Student: An isoleucine on one target strand sits amid several binder side chains. The target is a DUF4377 domain-containing protein from Gammaproteobacteria: MKAPLLLCSALLLSACQSTPATETLYIKSQLADCIGVAPMKCMQVRGQPGESWSFFYQQIEGFTFESGYNYELEVSKEQLTDVPADASSVRYQLIKVVSKQADR

The starting nanobody, numbered sequentially, is: QVQLQESGGGLVQAGGSLRLSCAASGNTSSINAMGWYRQAPGKEREFVAAIYRSGSTYYADSVKGRFTISRDNAKNTVYLQMNSLKPEDTAVYYCASPYADYWGQGTQVTVSS

The predicted pose of the binder on its target:
């Protein structure tokens, strides 16, 4: 029988902690014009209701944005280690769509 | 490493004009574009205009024909000429570099009717 509930030794402190599981992103129903290396369209995101919207310049793997819907997503973030020099790349992956509500 | 400083905001009557400036300082050689966003109270920040090192310009539909963006490479300064101002142009105007890597602190534009 498997017993997978092992915790790391106390002497290793938090060094044995796994990567944080997920975070919530709210996605606004419309893309916005934004300034990239060329003119582009950005999703608008926030971490909590009531926060100001921020432009989101990346894709969320597994998520296809559809205009006209407000989204609440659960996503994971992965720091990529084999990116070009002078670049840090964070990969966002969709874990689940918590809500998708039509914008009347 | 880069600082952006807006100036030129103020109070103006509808139909009037203002010219905003954005001066870039510090290590500016890698910046290939600069532009403007604006945010009115209780509203979302929105794109206004951008100018690229190539000279290409881009405008939001709401400002096309009224606003003109330009640059002075020698001064590392971008200008936004705002003509035919309307009350709905009232906002804080922010200068920004690509990917929002650098932002200015904002300059208030208030258009009274």
């Amino acid at each position: 029988m498997k017993a997978p509930l092992l915790l790391c030794s106390a002497l290793l402190l938090s060094a044995c902690q796994s990567t944080p599981a997920t975070e919530t992103l709210y996605i606004k129903s419309q893309l916005a014009d934004c300034i990239g290396v060329a003119p582009m369209k950005c999703m608008q995101v926030r971490g909590q209701p009531g926060e100001s919207w921020s432009f989101f310049y990346q894709q969320i793997e597994g998520f296809t944005f559809e205009s006209g819907y407000n989204y609440e997503l659960e996503v994971s973030k992965e720091q990529l280690t084999d990116v070009p020099a002078d670049a840090s790349s964070v990969r966002y992956q969709l874990i689940k769509v918590v809500s998708k509500q039509a914008d009347r | 490493q880069v600082q952006l400083q807006e100036s030129g905001g103020g109070l103006v009557q509808a139909g009037g004009s203002l010219r905003l400036s954005c001066a870039a300082s510090g290590n500016t050689s890698s910046i290939n574009a600069m532009g403007w966003y604006r945010q009115a109270p209780g509203k979302e920040r929105e794109f206004v205009a951008a100018i690229y090192r190539s000279g290409s310009t881009y405008y939001a539909d709401s400002v096309k024909g009224r606003f003109t963006i330009s640059r002075d490479n020698a001064k590392n300064t971008v200008y936004l000429q705002m003509n035919s101002l309307k009350p709905e142009d009232t906002a804080v105007y922010y200068c920004a570099s690509p990917y929002a890597d650098y932002w200015g602190q904002g300059t208030q534009v208030t258009v009274s009717s």

Tutor: That is target I35, followed by the loop G36, V37 and A38, then P39. Binder Y52 and Y99 contact that loop, while framework residues reach target K28, W53 and F55. All structures and outcomes here are computed, not measured. Each design mutates the template, the best binder so far.

Student: Is G35D with Y99Q better, worse or the same?

Tutor: Far worse, by prediction. Binder Y99 in CDR3 packs against target G36, V37 and Y57 and hydrogen-bonds to the I35 and V37 backbones. Glutamine lacks its ring, and aspartate puts charge near target I35. No reliable pose emerges, and either could be responsible.

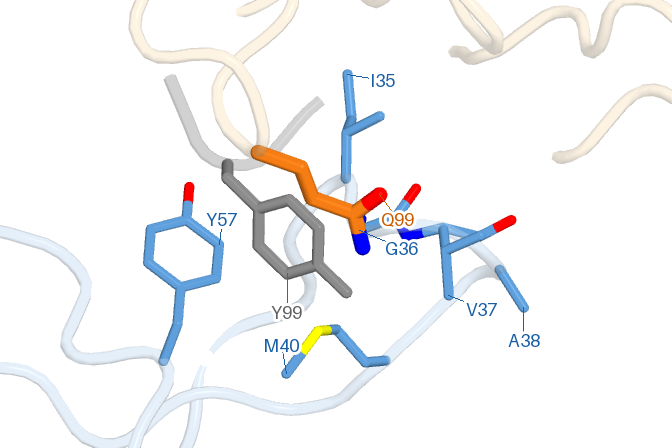
Y99Q is overlaid on the earlier pose near target I35, V37 and Y57, with the old side chain gray, the new orange and the target blue. Only one of the repeated predictions is pictured each time, with dashes for its possible hydrogen bonds; the text goes by what most predictions agree on, which may be fewer bonds.

Student: Should Y52H with Y99T go into affinity maturation?

Tutor: No, predicted binding falls sharply, with no dependable pose. Binder Y52 in CDR2 hydrogen-bonds to the target's G36 and A38 backbones and packs along V37 to P39. Both replacements probably reach too little of that loop.

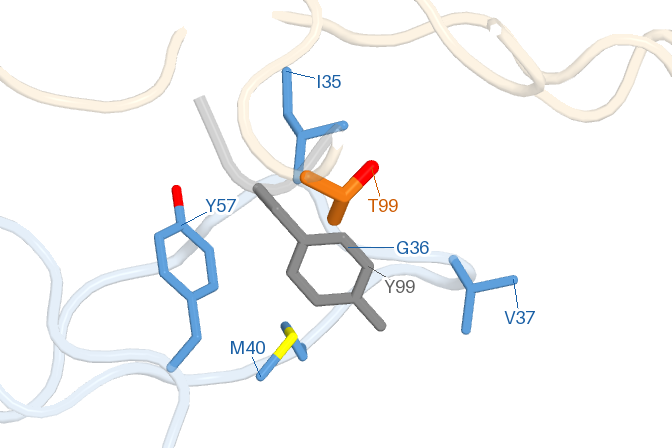
Y99T is overlaid on the earlier pose beside target G36, V37 and Y57.

Student: Should I worry about Y52R with Y99G?

Tutor: Yes, binding is predicted to worsen greatly, and placement is uncertain. Flexible arginine and tiny glycine remove both rings from the target loop.

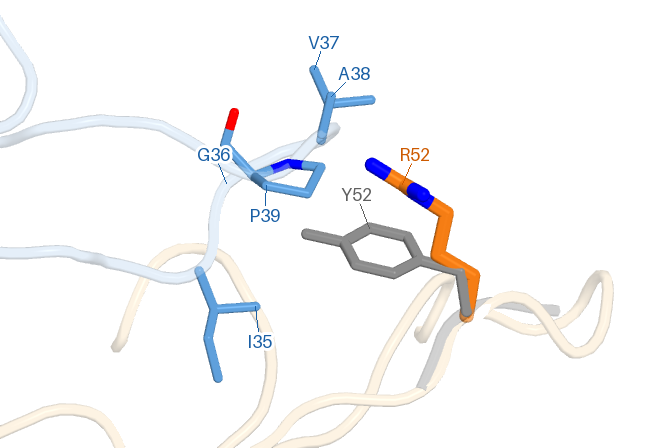
Y52R is overlaid on the earlier pose along target G36 to P39.

Student: What does G35A do?

Tutor: Improvement, as modelled. The CDR1 glycine only grazes target I35, whereas alanine packs against it, plausibly filling a small gap. Binder Y37 and A50 lose their I35 packing, and binder N32 its bond to target V37, yet this becomes the template.

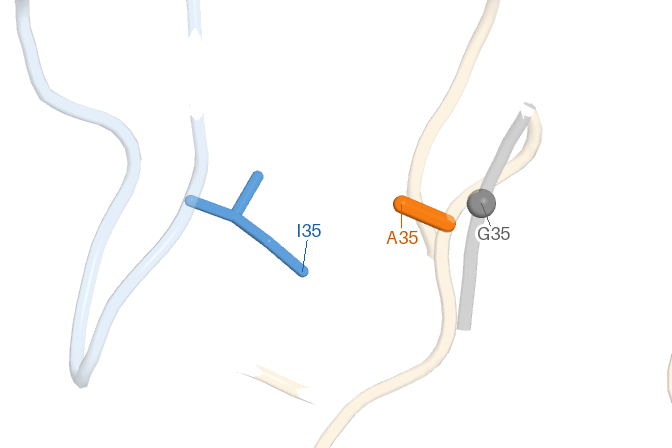
G35A is shown beside target I35.

Student: Would S97L with P98M bind any differently?

Tutor: Essentially no, by prediction. In CDR3, leucine skims target I35 as serine does, and methionine keeps proline's contacts with I35 and G36. Binder A50 regains I35 packing, but the template stays.

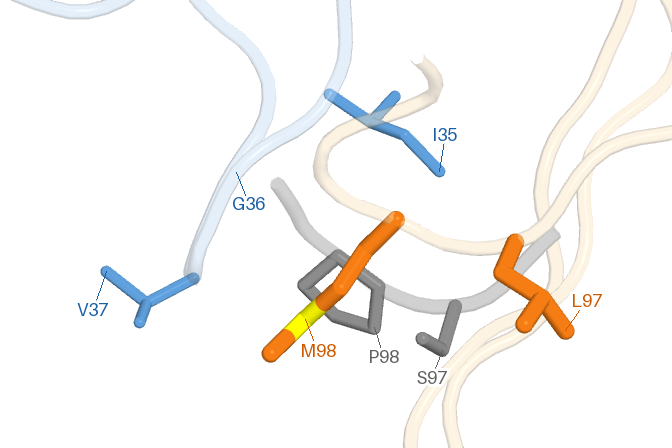
S97L and P98M are shown near target I35, G36 and V37.

Student: Does Y52I with Y58W hold on as well?

Tutor: No, its predicted hold is far weaker, without a trustworthy pose. Isoleucine cannot make Y52's hydrogen bonds, and tryptophan may fit poorly where CDR2's Y58 rests on target P39.

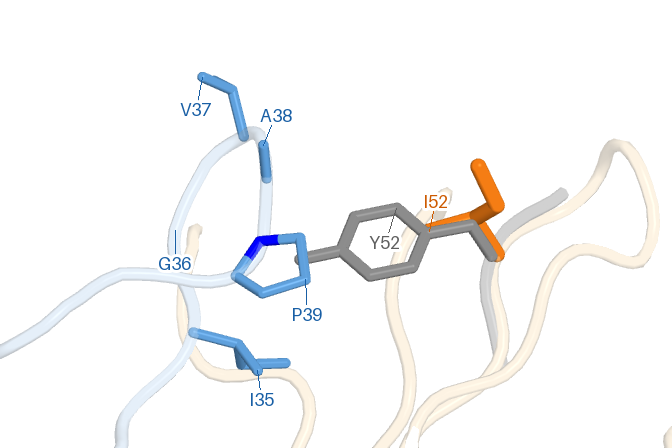
Y52I is overlaid on the earlier pose along target G36 to P39.

Student: Where does P98T with Y99A rank against the template?

Tutor: Far lower in predicted binding, with no convincing pose. Threonine may loosen CDR3, and alanine leaves little to cover target V37 and Y57.

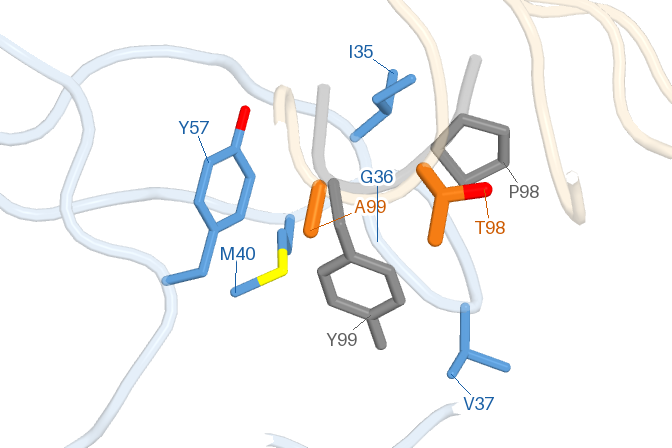
P98T and Y99A are shown near target I35, V37 and Y57.

Student: Does M34L with P98D belong in the maturation round?

Tutor: Yes, it is predicted to boost binding and becomes the template. CDR1's residue 34 hardly meets target I35 either way, and aspartate keeps I35 contact but loses G36. Binder R45 gains a hydrogen bond to target W53's backbone, and A50 packs against I35 again. Neither mutation can claim the credit alone.

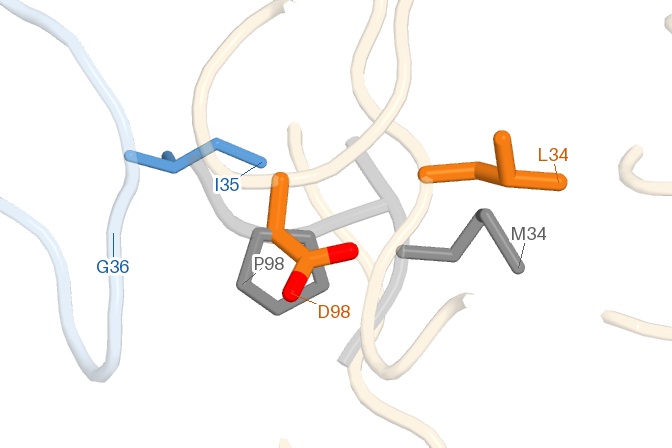
M34L and P98D are shown near target I35 and G36.

Student: Is L34V with Y58D cause for concern?

Tutor: Yes, predicted binding drops steeply, and no pose is dependable. Aspartate removes the ring against target P39, while valine might disturb the nanobody's own packing.

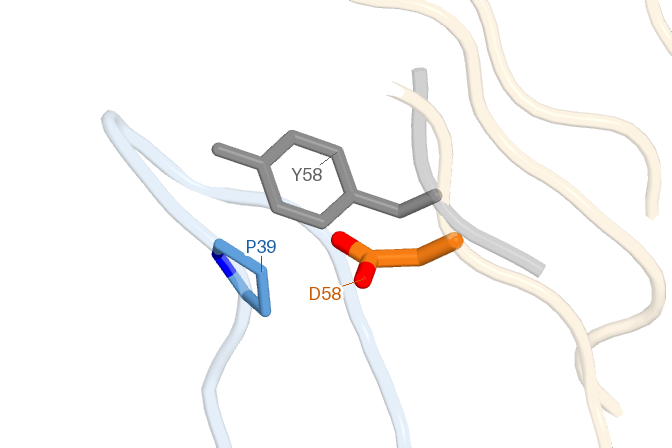
Y58D is shown by target P39.

Student: A verdict on D98P with Y99N?

Tutor: Decline, in the prediction. Asparagine keeps the backbone bond to target I35 and touches Y57, but loses G36 and V37. Proline touches G36 instead of I35, and binder R45's bond disappears. Reduced loop coverage is a plausible cause.

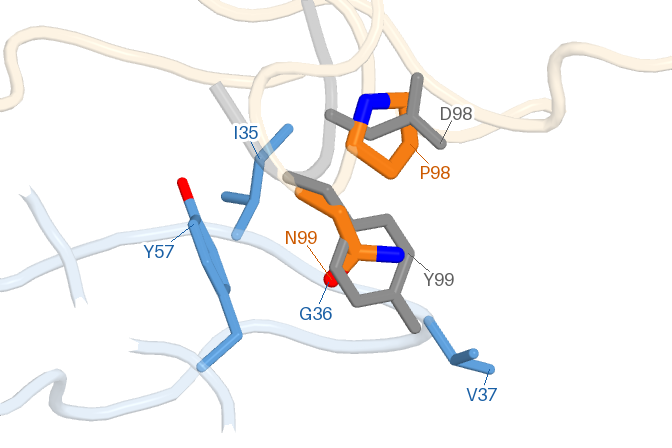
D98P and Y99N are shown near target I35, G36, V37 and Y57.

Student: Would S97A with D98L change binding?

Tutor: Yes, it is modelled as much weaker, with no reliable pose. Both original residues lie by target I35, yet greasier replacements do not help. The contacts don't explain why.

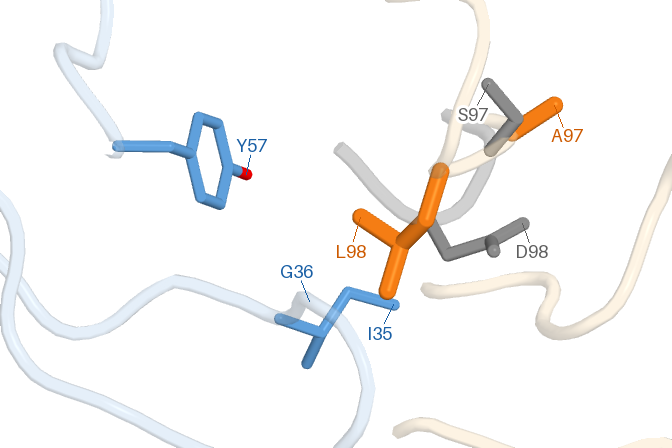
S97A and D98L are overlaid on the earlier pose near target I35, G36 and Y57.

Student: Does A50L with S97V keep its grip?

Tutor: No, the computed grip is far poorer and the pose uncertain. CDR2's A50 already packs against target I35, so leucine may crowd it, though branched valine at 97 could also interfere.

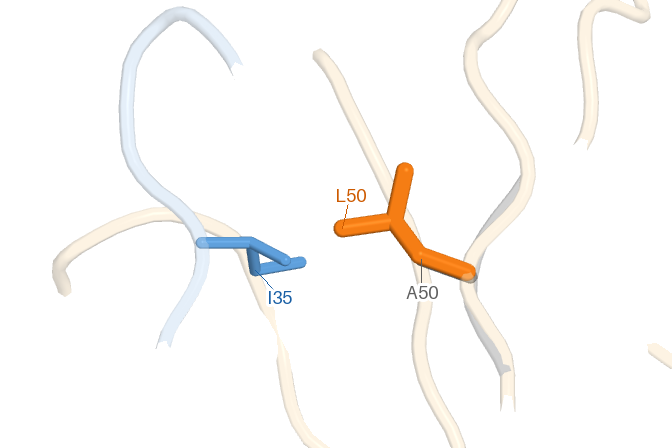
A50L is overlaid on the earlier pose beside target I35.

Student: Is A50E with Y58F better, worse or unchanged?

Tutor: Much worse, as predicted, without a credible pose. Phenylalanine retains a ring for target P39, so I suspect glutamate's bulk and charge beside I35, but neither mutation is isolated.

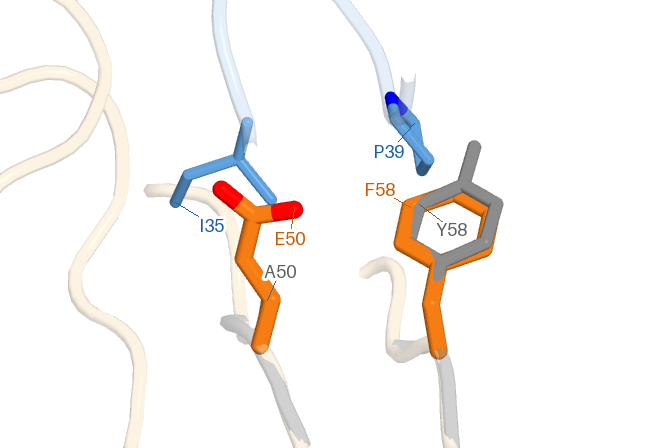
A50E and Y58F are shown near target I35 and P39.

Student: Should D98P with A100G go forward?

Tutor: Yes, predicted binding improves, making this the template. Proline packs against target I35 and G36. CDR3's A100 only brushes target F55 and Y57, whereas glycine's backbone hydrogen-bonds to Y57, perhaps through added flexibility. Binder R45's bond and A50's packing go, and binder Y99 now also touches target M40. The gain belongs to the pair.

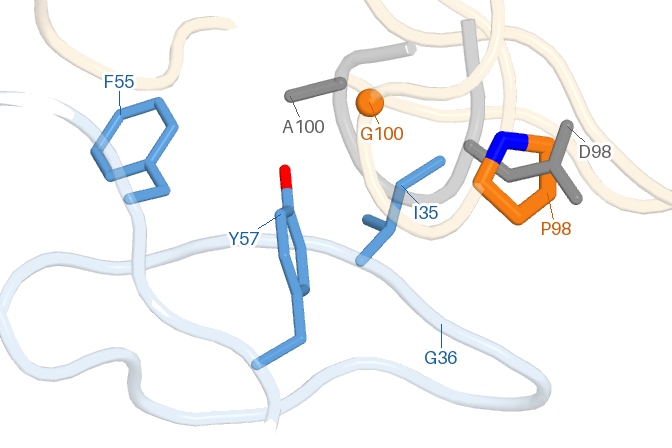
D98P and A100G are shown near target I35, G36, F55 and Y57.

Student: Need I worry about Y99G alone?

Tutor: Yes, the predicted loss is large. The backbone bond to target I35 survives, but packing against G36, V37, M40 and Y57 vanishes, as does the bond to V37. This isolates the value of the tyrosine side chain.

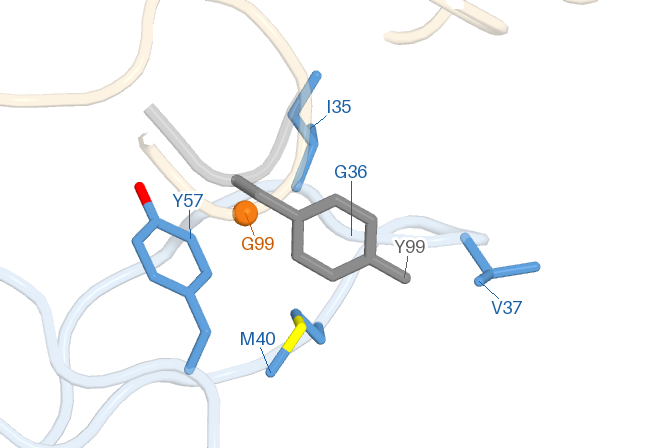
Y99G is shown near target I35, V37, M40 and Y57.

Student: How would you sum up Y52I with Y99R?

Tutor: A steep predicted decline. Isoleucine merely grazes target I35 and V37, arginine retains only Y57, and both positions lose their hydrogen bonds. Binder Y37's bond shifts from target I35 to D33, suggesting a displaced interface.

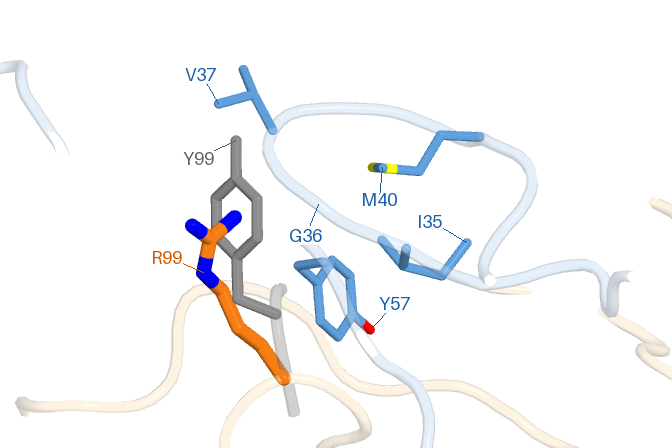
Y99R is shown near target I35, V37, M40 and Y57.

Student: Would L34F with Y52K make a difference?

Tutor: Yes, binding is expected to be far weaker. Lysine scarcely reaches target V37 and A38, losing both backbone bonds, and phenylalanine makes no lasting target contact. Packing on target I35 passes from binder F47 and P98 to Y37 and A50.

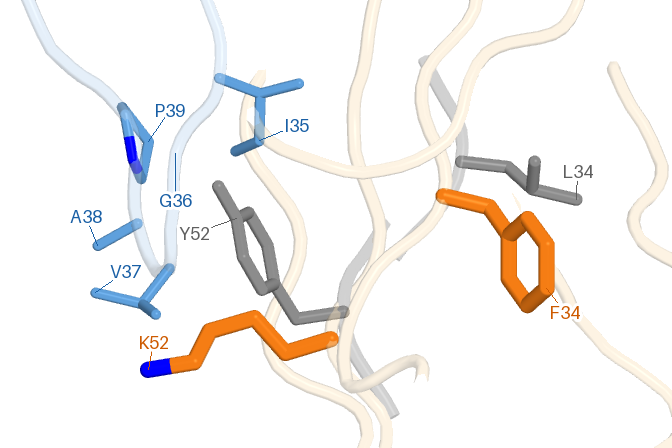
L34F and Y52K are shown near target I35 to P39.

Student: Does Y99P hold on as well as the template?

Tutor: No, far less well by prediction, with no trustworthy pose. Proline lacks both the aromatic ring and a backbone NH, so it may also forfeit the bond to target I35.

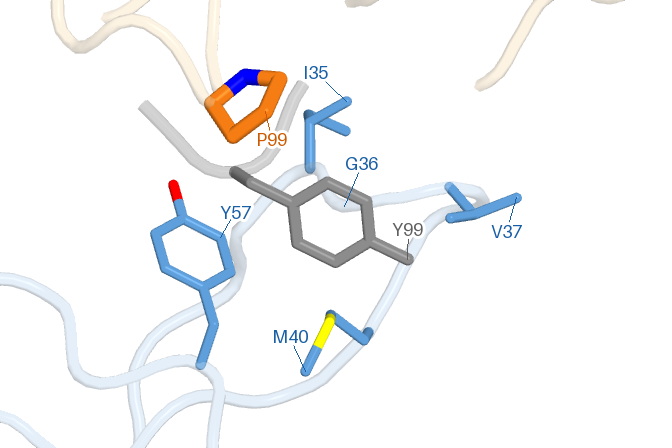
Y99P is shown near target I35, V37, M40 and Y57.

Student: Which design is best overall?

Tutor: The one carrying M34L, G35A and A100G, with P98 restored. It is predicted to bind far better than the start, with a moderately confident interface: QVQLQESGGGLVQAGGSLRLSCAASGNTSSINALAWYRQAPGKEREFVAAIYRSGSTYYADSVKGRFTISRDNAKNTVYLQMNSLKPEDTAVYYCASPYGDYWGQGTQVTVSS

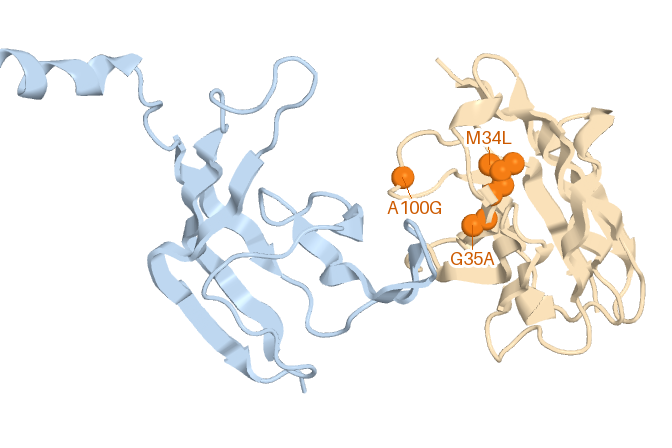
The final complex shows the target in pale blue, the binder in pale orange and changed side chains as orange spheres.

Student: What does this target want from a binder?

Tutor: The predictions favor tyrosines at binder 52 and 99, packing against the target loop and hydrogen-bonding to its backbone. Around target I35, they favor a small alanine at binder 35, alongside F47 and P98, although 98 accepts methionine or aspartate in some combinations. The best design also places Y58 against target P39 and G100 by target Y57. In its framework, Y37 and W103 pack against target F55, and E44 forms a salt bridge with target K28.

They argue against replacing Y52 or Y99. More tentatively, since the evidence comes from paired mutations, they disfavor bulk or charge at binder 50, aspartate at 35 and giving up tyrosine at 58.